The target is a DUF2795 domain-containing protein from unclassified Halobacteriales.

Target sequence: MRINDTYDAFEQTYSYPVDRETVIETMGDRTVESPHGTNETIAEILTRAETETYETSRDLCDVFAGHLSDQYIGRKFYDDRGDNVGTTPNTRT

Starting antibody Fv, with heavy (HC) and light (LC) chains each numbered sequentially: VH: EVQLVQSGAEVKKPGSSVKVSCKASGYNFRKAVDSWVRQAPGQGLEWMGVIFNILGITNYAQKFQGRVTITADESTSTAYMELSSLRSEDTAVYYCARGPFDSSDSLDYWGQGTLVTVSS VL: NFMLTQPHSVSESPGKTVTISCTRSSGSIGDGYVQWYQQRPGSAPTTVIYENNKRPSGVPDRFSGSIDSSSNSASLTISGLKTEDEADYYCQSLDISSSSLVFGGGTKLTVL

Predicted starting complex, target first:
Amino acid sequence: MRINDTYDAFEQTYSYPVDRETVIETMGDRTVESPHGTNETIAEILTRAETETYETSRDLCDVFAGHLSDQYIGRKFYDDRGDNVGTTPNTRT
Amino acid sequence: EVQLVQSGAEVKKPGSSVKVSCKASGYNFRKAVDSWVRQAPGQGLEWMGVIFNILGITNYAQKFQGRVTITADESTSTAYMELSSLRSEDTAVYYCARGPFDSSDSLDYWGQGTLVTVSS
Amino acid sequence: NFMLTQPHSVSESPGKTVTISCTRSSGSIGDGYVQWYQQRPGSAPTTVIYENNKRPSGVPDRFSGSIDSSSNSASLTISGLKTEDEADYYCQSLDISSSSLVFGGGTKLTVL
């Protein structure tokens, strides 16, 4: 599943608050597509974080996005010192 | 429907700064990245930088590092590009362009462009 | 860091086929996706091809994209050429090493 589809799944699937164990048990084995490298699972991404409880879907999405490996965003070669470092819209198929 | 509406044309003196706004509607702010691309008169497209909206992380083209600042405000769904220490060579149309976070390579929606003229 | 090189201009007659090339200077063309943008005079660019060969909704199927590893290039092909296709065309790819978008220099298509 793509990153933006993963956000939709987090918003639509759970009643909040939800714990990491529940998310891993229900979705943890699903792969997240990377345009530039090896795909990772939702479990691999979430277990990098210390956060174990998500109060809102926004909190879960923020933890998920904040722990994506660099191949998802193409920034591993620049540091983050404030200068770091793309229809119709009716869409793509 | 997705729309990106930019602030109006500006005339600036060398050494000053300009801040261009880009308000988006019909698009989820957190699923988006916002890039800025400029085009000098009669010239090609030049990428300036990007903000990854959900992360608040920026990446700038080396040519503009130290002069460009890209920010975004989720509450208004508005991205901003500020270019400082303006020179006559900075005269261009400045575009905001928005793509999905999971496809940062592609610029799916473009603003109408903002002409910035730098003249003494 | 790489550059994308396009011919400065191309021209062809209505109803014919034109191909616009986009050659990558270093690394492989296949290392990143290639997009193509159309820009009519006085207008913002619009996407005609993304992810090498995909068309956004509303782009006619006479627009096609491809990549070729042997020439290290991408191509935009427009068949059944119409006068409304007269525009500037830009290829674009991500340079992963610098996390920067790279544009080709642009090609002016004239339909005579």

Every structure and every effect on binding described here is computed, not measured.

## Trial 1

Q: HC Arg30 forms a salt bridge with target Asp62, HC Lys31 with target Asp8, and HC Asp102 with target Arg2. What happens with HC p.Arg30Lys, p.Lys31Arg and p.Asp102Asn?

A: Predicted affinity falls, so the starting design remains the current lead. The variant cannot be placed reliably on the target. Losing the charge that pairs with target Arg2 may contribute, but the three mutations cannot be separated.

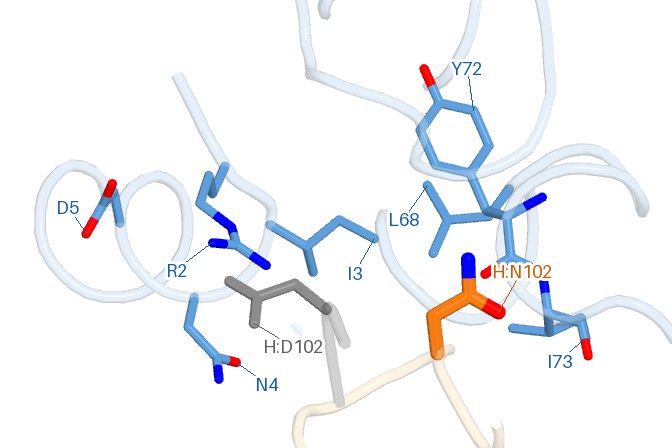
HC p.Asp102Asn overlaid on the earlier pose, with the old side chain gray, the new one orange, and target residues including Arg2, Ile3 and Asn4 blue. In every panel, a dashed line is a polar contact in that particular model; the text goes by what most predictions agree on, which may be fewer bonds.

## Trial 2

Q: What if HC Lys31 stays, and only HC p.Arg30Lys and p.Asp102Asn alter the partners of target Asp62 and Arg2?

A: This pair is also expected to reduce affinity and is dropped. The binding geometry is again uncertain, but the decline evidently does not require a mutation at HC position 31.

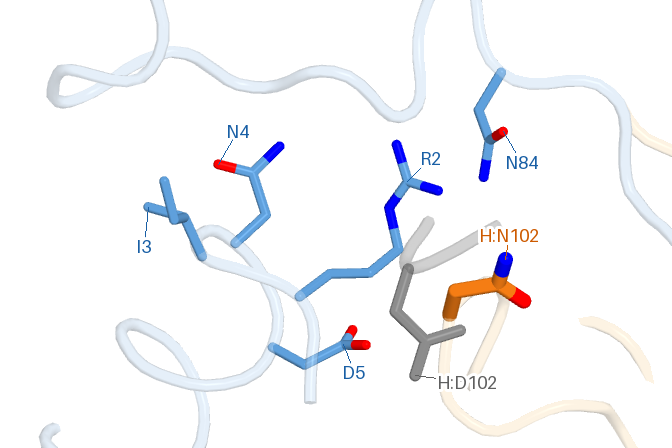
HC p.Asp102Asn with target Arg2, Ile3, Asn4 and Asp5.

## Trial 3

Q: HC Ile54 rests against target Tyr7, Cys61 and Ala65, while HC Arg30 contacts target Arg58 and Asp62. How do HC p.Arg30Asn and p.Ile54Phe fare?

A: The predicted effect is negative, and neither is kept. No dependable arrangement emerges. Asparagine cannot supply the salt bridge, and a rigid phenyl ring may fit poorly against the target's helices.

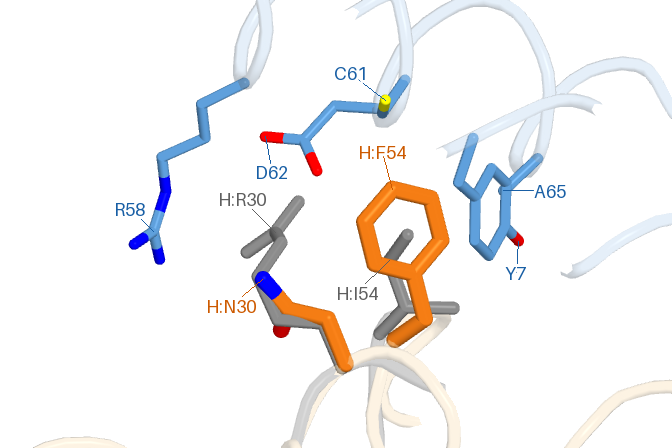
HC p.Ile54Phe and p.Arg30Asn overlaid on the earlier pose, with target Tyr7, Arg58 and Asp62.

## Trial 4

Q: HC Gly56 has no stable contact, HC Ser103 grazes target Arg2 and Arg92, and LC Ser99 hydrogen-bonds to the backbone of target Gly74 and Arg75. What follows from HC p.Gly56Ser, HC p.Ser103Asp and LC p.Ser99Gly?

A: Predicted affinity rises, and this becomes the current lead. HC Ser56, HC Asp103 and LC Gly99 only brush target Val85, Arg2 and Phe77, respectively. The binder shifts, separating HC Phe101 from target Tyr7 and LC Glu51 from target Arg2. These contacts do not explain the gain.

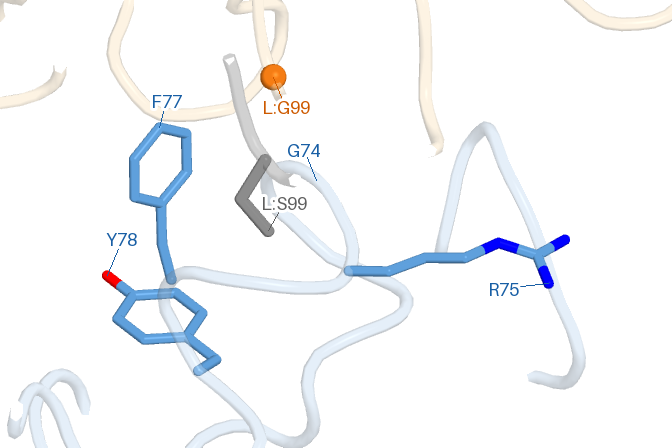
LC p.Ser99Gly with target Gly74, Arg75 and Phe77.

## Trial 5

Q: HC Leu55 lies against target Ala65 and Tyr78, and LC Ile96 against target His36. What do HC p.Leu55Tyr and LC p.Ile96Gln do?

A: They are expected to reduce affinity sharply, so the current lead stands. The modelled complex is unreliable. Tyrosine may be too bulky beside target Ala65, or glutamine may be a poor substitute for nonpolar packing.

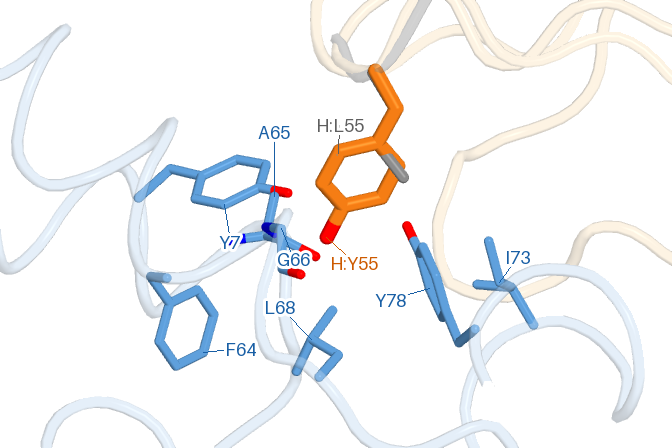
HC p.Leu55Tyr overlaid on the earlier pose, with target Ala65, Gly66 and Tyr78.

## Trial 6

Q: HC Asn59 and LC Gly99 skim target Phe77, and HC Asp105 hydrogen-bonds to target His36. What is the effect of HC p.Asn59Phe, HC p.Asp105Gln and LC p.Gly99Lys?

A: Predicted affinity falls, and all three are discarded. No trustworthy pose shows why, though each mutation enlarges a residue and could crowd the interface.

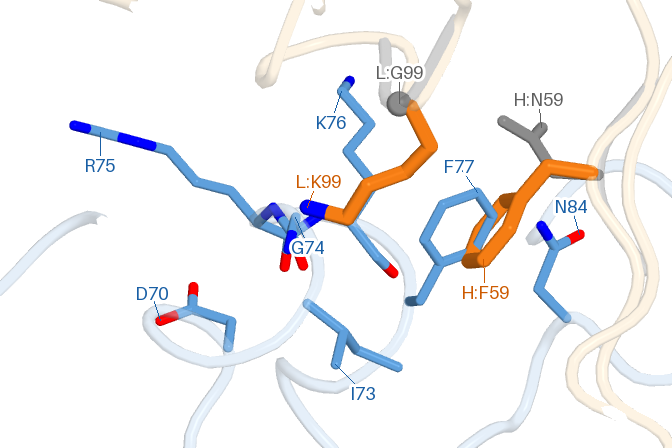
LC p.Gly99Lys and HC p.Asn59Phe overlaid on the earlier pose, with target Arg75, Lys76 and Phe77.

## Trial 7

Q: HC Lys31 contacts target Asn4 and pairs with target Asp8, while HC Ile54 sits against target Tyr7 and Ala65. What comes of HC p.Lys31Arg and p.Ile54Gln?

A: The pair is expected to enhance affinity and joins the current lead. HC Arg31 lies against target Tyr7 and forms salt bridges with target Asp8 and Glu11. HC Gln54 still packs against target Tyr7 and hydrogen-bonds to it, to target Asp62 and to the backbone of target Cys61. As the binder moves, LC Tyr33 meets target Pro35 and LC Glu51 regains target Arg2, although HC Asp102 stops packing against that arginine.

Arginine's broad charged tip probably spans the neighbouring acids, while glutamine's amide satisfies polar groups that isoleucine cannot. Either or both may account for the gain.

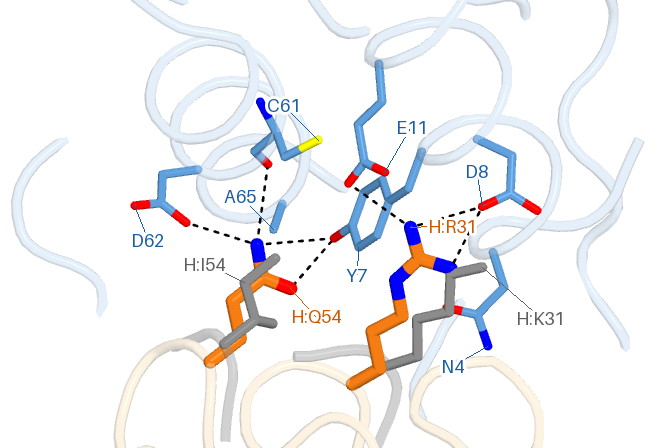
HC p.Ile54Gln and p.Lys31Arg with target Tyr7, Asp8, Glu11, Cys61 and Asp62.

## Trial 8

Q: HC Gln54 bonds to target Tyr7, Cys61 and Asp62, and HC Ser104 to the backbone of target Ile73. How does HC p.Gln54Ile with p.Ser104Gln compare?

A: The predicted effect is negative, leaving the current lead in place. In a shifted pose, HC Ile54 packs against target Tyr7, Cys61 and Ala65, while HC Gln104 touches target Ile73 and bonds to the backbone of target Tyr72. The hydrogen bonds lost at HC position 54 are a likely cost.

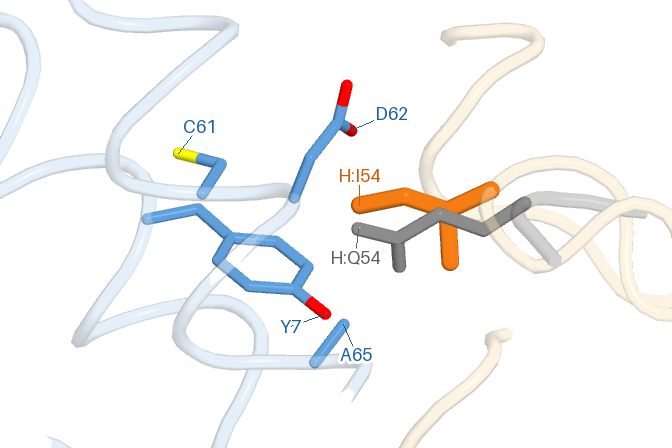
HC p.Gln54Ile with target Tyr7, Cys61, Asp62 and Ala65.

## Trial 9

Q: HC Gln54 has the same polar partners, and HC Asp103 lightly touches target Arg2. What about HC p.Gln54Met and p.Asp103Ser?

A: Predicted affinity falls, and neither is retained. The binder moves, but HC Ser103 keeps the faint contact. HC Met54 rests on target Tyr7 and Ala65 without hydrogen bonds, suggesting that similar length cannot replace the amide.

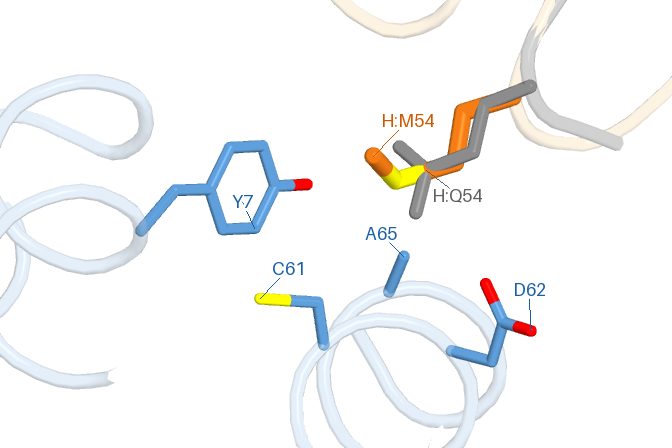
HC p.Gln54Met with target Tyr7, Cys61, Asp62 and Ala65.

## Trial 10

Q: HC Leu55 touches target Ala65, and HC Ile57 leans on target Arg75 and Phe77. Where do HC p.Leu55Trp and p.Ile57Arg take the design?

A: The predicted effect is strongly negative, and both are rejected. The new contacts are uncertain. Tryptophan may overfill the space at target Ala65, and the added arginine may repel target Arg75.

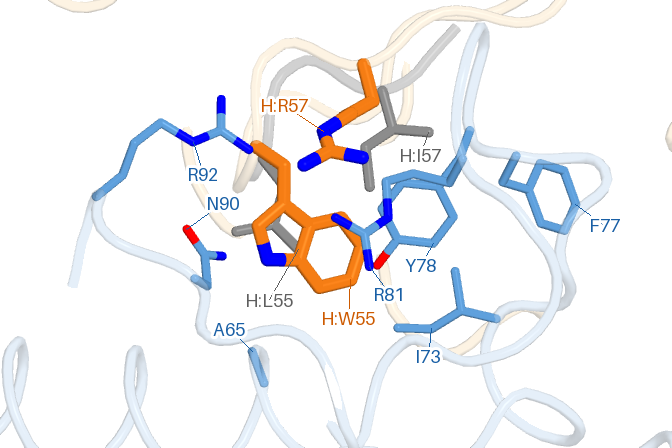
HC p.Leu55Trp and p.Ile57Arg with target Ala65, Phe77 and Tyr78.

## Trial 11

Q: HC Ile57 contacts target Arg75 and Phe77, HC Asn59 grazes target Phe77 and Tyr78, and HC Asp105 bonds to target His36. What results from HC p.Ile57Asp, p.Asn59Phe and p.Asp105Asn?

A: Predicted affinity is essentially unchanged, and the current lead stays. HC Asp57 gains a salt bridge to target Arg75 and a hydrogen bond to target Tyr78, while HC Phe59 and Asn105 make only glancing contacts. The binder shifts, and HC Asp102 loses packing with target Ile3 and hydrogen bonds to target Asn4. Gains and losses plausibly cancel.

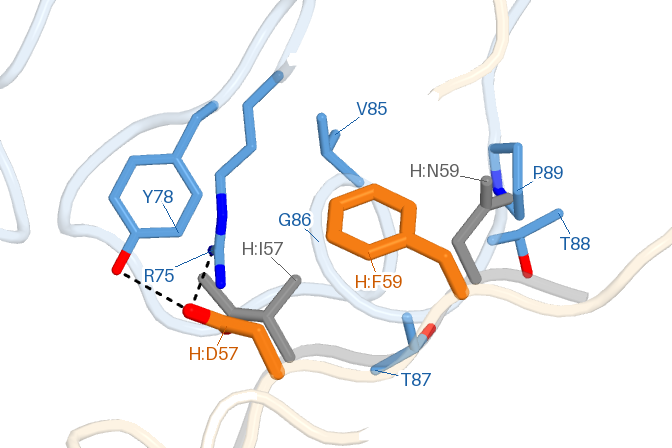
HC p.Ile57Asp and p.Asn59Phe with target Arg75 and Tyr78.

## Trial 12

Q: HC Arg30 pairs with target Asp62, while LC Asp31 brushes target His36 and LC Ile96 packs against it. How do HC p.Arg30Asn, LC p.Asp31Ser and LC p.Ile96Gln perform?

A: Predicted affinity falls steeply, so none carries forward. HC Asn30 only grazes target Arg58, LC Ser31 has no lasting contact, and LC Gln96 lies against target Lys76. In the altered pose, LC Leu94 also leaves target His36 for target Gly74. Losing both the salt bridge and the packing around the histidine may explain the large drop.

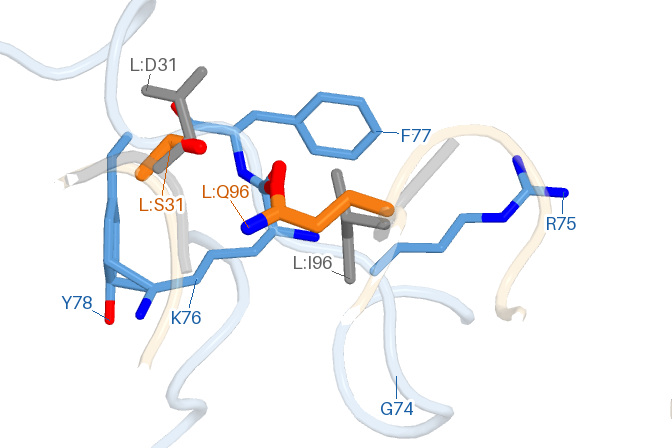
LC p.Ile96Gln and p.Asp31Ser with target Gly74, Arg75 and Lys76, the earlier binder overlaid on the new pose.

## Trial 13

Q: HC Phe101 sits among target Ile3, Leu68 and Ile73, and LC Ser98 skims target Phe77. What happens with HC p.Phe101Leu and LC p.Ser98Glu?

A: The predicted effect is positive, and both enter the current lead. HC Leu101 packs against target Ile3 and Tyr7, while LC Glu98 just reaches target Lys76 and Phe77. The binder resettles, and HC Asp102 trades a backbone hydrogen bond to target Arg2 for packing. Leucine may fit this nonpolar patch more easily, or glutamate may benefit from the nearby lysine.

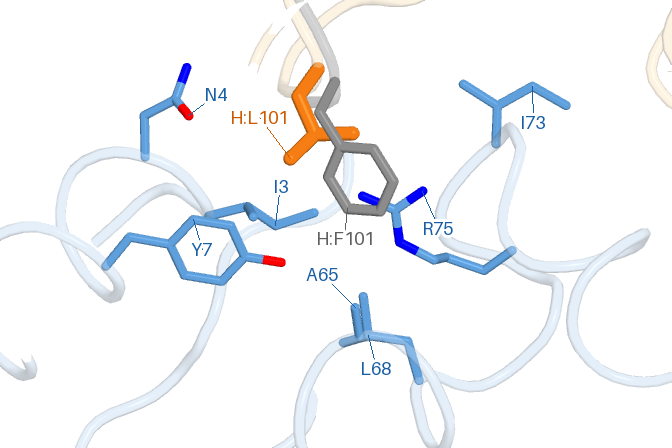
HC p.Phe101Leu with target Ile3, Tyr7, Leu68 and Ile73.

## Trial 14

Q: HC Arg30 contacts target Arg58 and Asp62, and HC Leu101 contacts target Ile3 and Tyr7. What do HC p.Arg30Lys and p.Leu101Phe bring?

A: They are expected to reduce affinity greatly and are set aside. No reliable pose results. Earlier leads accommodate phenylalanine, which casts suspicion on lysine, although undoing the leucine may also cost something.

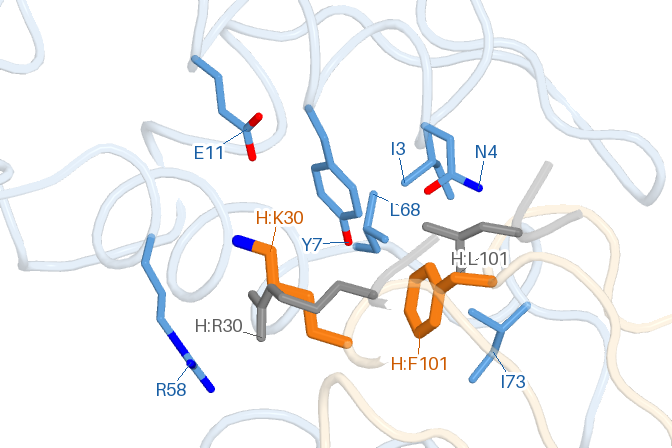
HC p.Leu101Phe and p.Arg30Lys with target Ile3, Tyr7 and Arg58.

## Trial 15

Q: HC Arg30 forms a salt bridge with target Asp62, as LC Glu51 does with target Arg2. What is the effect of HC p.Arg30Lys and LC p.Glu51Asp?

A: Predicted affinity falls heavily, and the current lead holds. The binding geometry is unresolved. Both charges are preserved, so shape and reach probably matter: lysine lacks arginine's flat tip, and aspartate is shorter than glutamate.

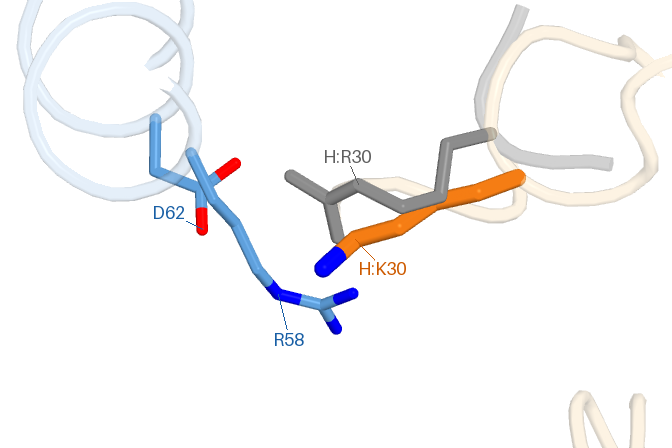
HC p.Arg30Lys overlaid on the earlier pose, with target Arg58 and Asp62.

## Trial 16

Q: HC Gln54 bonds to target Tyr7, Cys61 and Asp62, while LC Glu98 brushes target Lys76 and Phe77. How do HC p.Gln54Met and LC p.Glu98Asp fare?

A: Their predicted effect is strongly negative, and neither is adopted. The binder shifts, leaving HC Met54 against only target Tyr7 and LC Asp98 grazing target Phe77. The missing amide is again the likeliest cause.

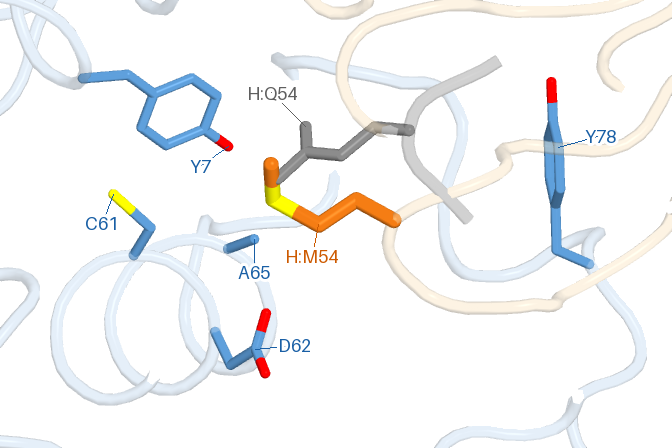
HC p.Gln54Met with target Tyr7, Cys61 and Asp62.

## Trial 17

Q: HC Ser104 now only skims target Ile73 and Gly74, and HC Asp108 has no stable contact. What follows from HC p.Ser104Ala and p.Asp108His?

A: Predicted affinity rises, making this the current lead. HC Ala104 nestles against target Ile73, while HC His108 still has no steady partner. A methyl group probably suits that nonpolar neighbour better than a hydroxyl, though an indirect contribution from the histidine remains possible.

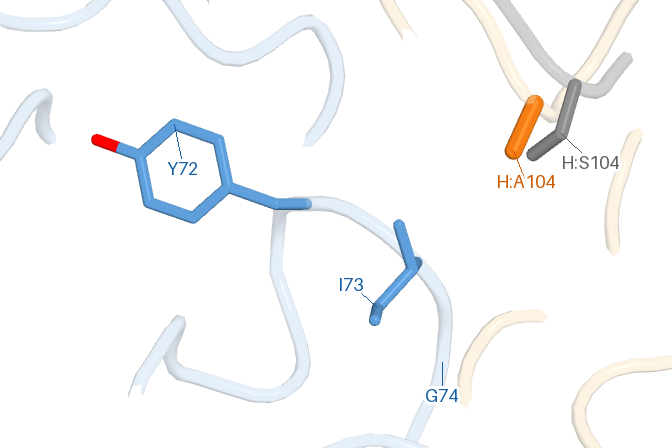
HC p.Ser104Ala with target Tyr72, Ile73 and Gly74.

## Trial 18

Q: HC Gln54 keeps its bonds to target Tyr7, Cys61 and Asp62, and LC Leu94 rests on target His36. What comes of HC p.Gln54Ile and LC p.Leu94Tyr?

A: The pair is expected to reduce affinity substantially and is dropped. LC Tyr94 still contacts target His36, but HC Ile54 offers only packing against target Tyr7 and Ala65. The pose changes, bringing HC Ile57 onto target Arg75 while HC Ala104 loses target Ile73 and LC Asp31 loses a backbone hydrogen bond to target His36. These losses probably compound that of the amide.

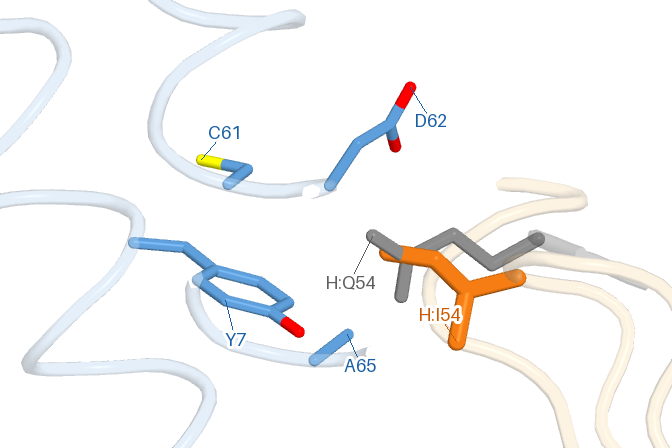
HC p.Gln54Ile with target Tyr7, Cys61, Asp62 and Ala65.

## What the predictions favor

The best design comes from trial 17, with predicted affinity far above the start. It carries HC p.Lys31Arg, p.Ile54Gln, p.Gly56Ser, p.Phe101Leu, p.Ser103Asp, p.Ser104Ala and p.Asp108His, plus LC p.Ser98Glu and p.Ser99Gly.

Final sequence: VH: EVQLVQSGAEVKKPGSSVKVSCKASGYNFRRAVDSWVRQAPGQGLEWMGVIFNQLSITNYAQKFQGRVTITADESTSTAYMELSSLRSEDTAVYYCARGPLDDADSLHYWGQGTLVTVSS VL: NFMLTQPHSVSESPGKTVTISCTRSSGSIGDGYVQWYQQRPGSAPTTVIYENNKRPSGVPDRFSGSIDSSSNSASLTISGLKTEDEADYYCQSLDISEGSLVFGGGTKLTVL

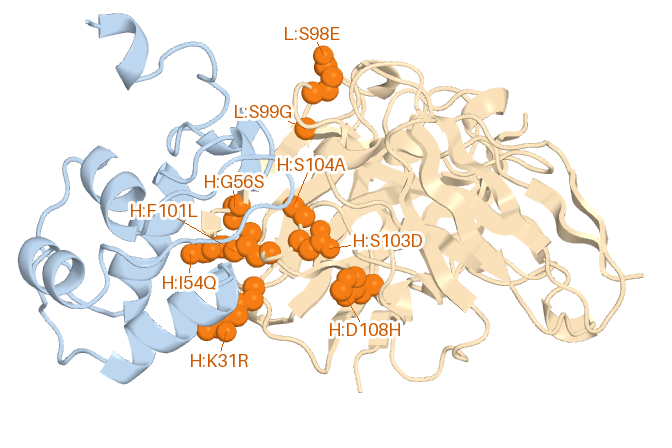
The final complex, with the target pale blue, the binder pale orange, and side chains that differ from the start as orange spheres.

Because mutations always come in groups, preferences at single positions are inferences. Against the target's helices, the predictions favor long polar side chains: HC Arg30 for target Asp62, HC Arg31 for target Asp8 and Glu11, and HC Gln54 for target Tyr7, Cys61 and Asp62. Near the target's amino terminus they favor acids, with HC Asp102 bonding to target Ile3 and Asn4, and LC Glu51 pairing with target Arg2.

Elsewhere they favor small or medium nonpolar residues: HC Leu55 at target Ala65, HC Leu101 at target Ile3 and Tyr7, HC Ala104 at target Ile73, and LC Leu94 and Ile96 around target His36.

The changes to avoid are lysine or asparagine at HC position 30, nonpolar replacements for HC Gln54, large aromatics at HC position 55, asparagine at HC position 102 and glutamine at LC position 96. Every variant containing one of these has lower predicted affinity than the lead it comes from.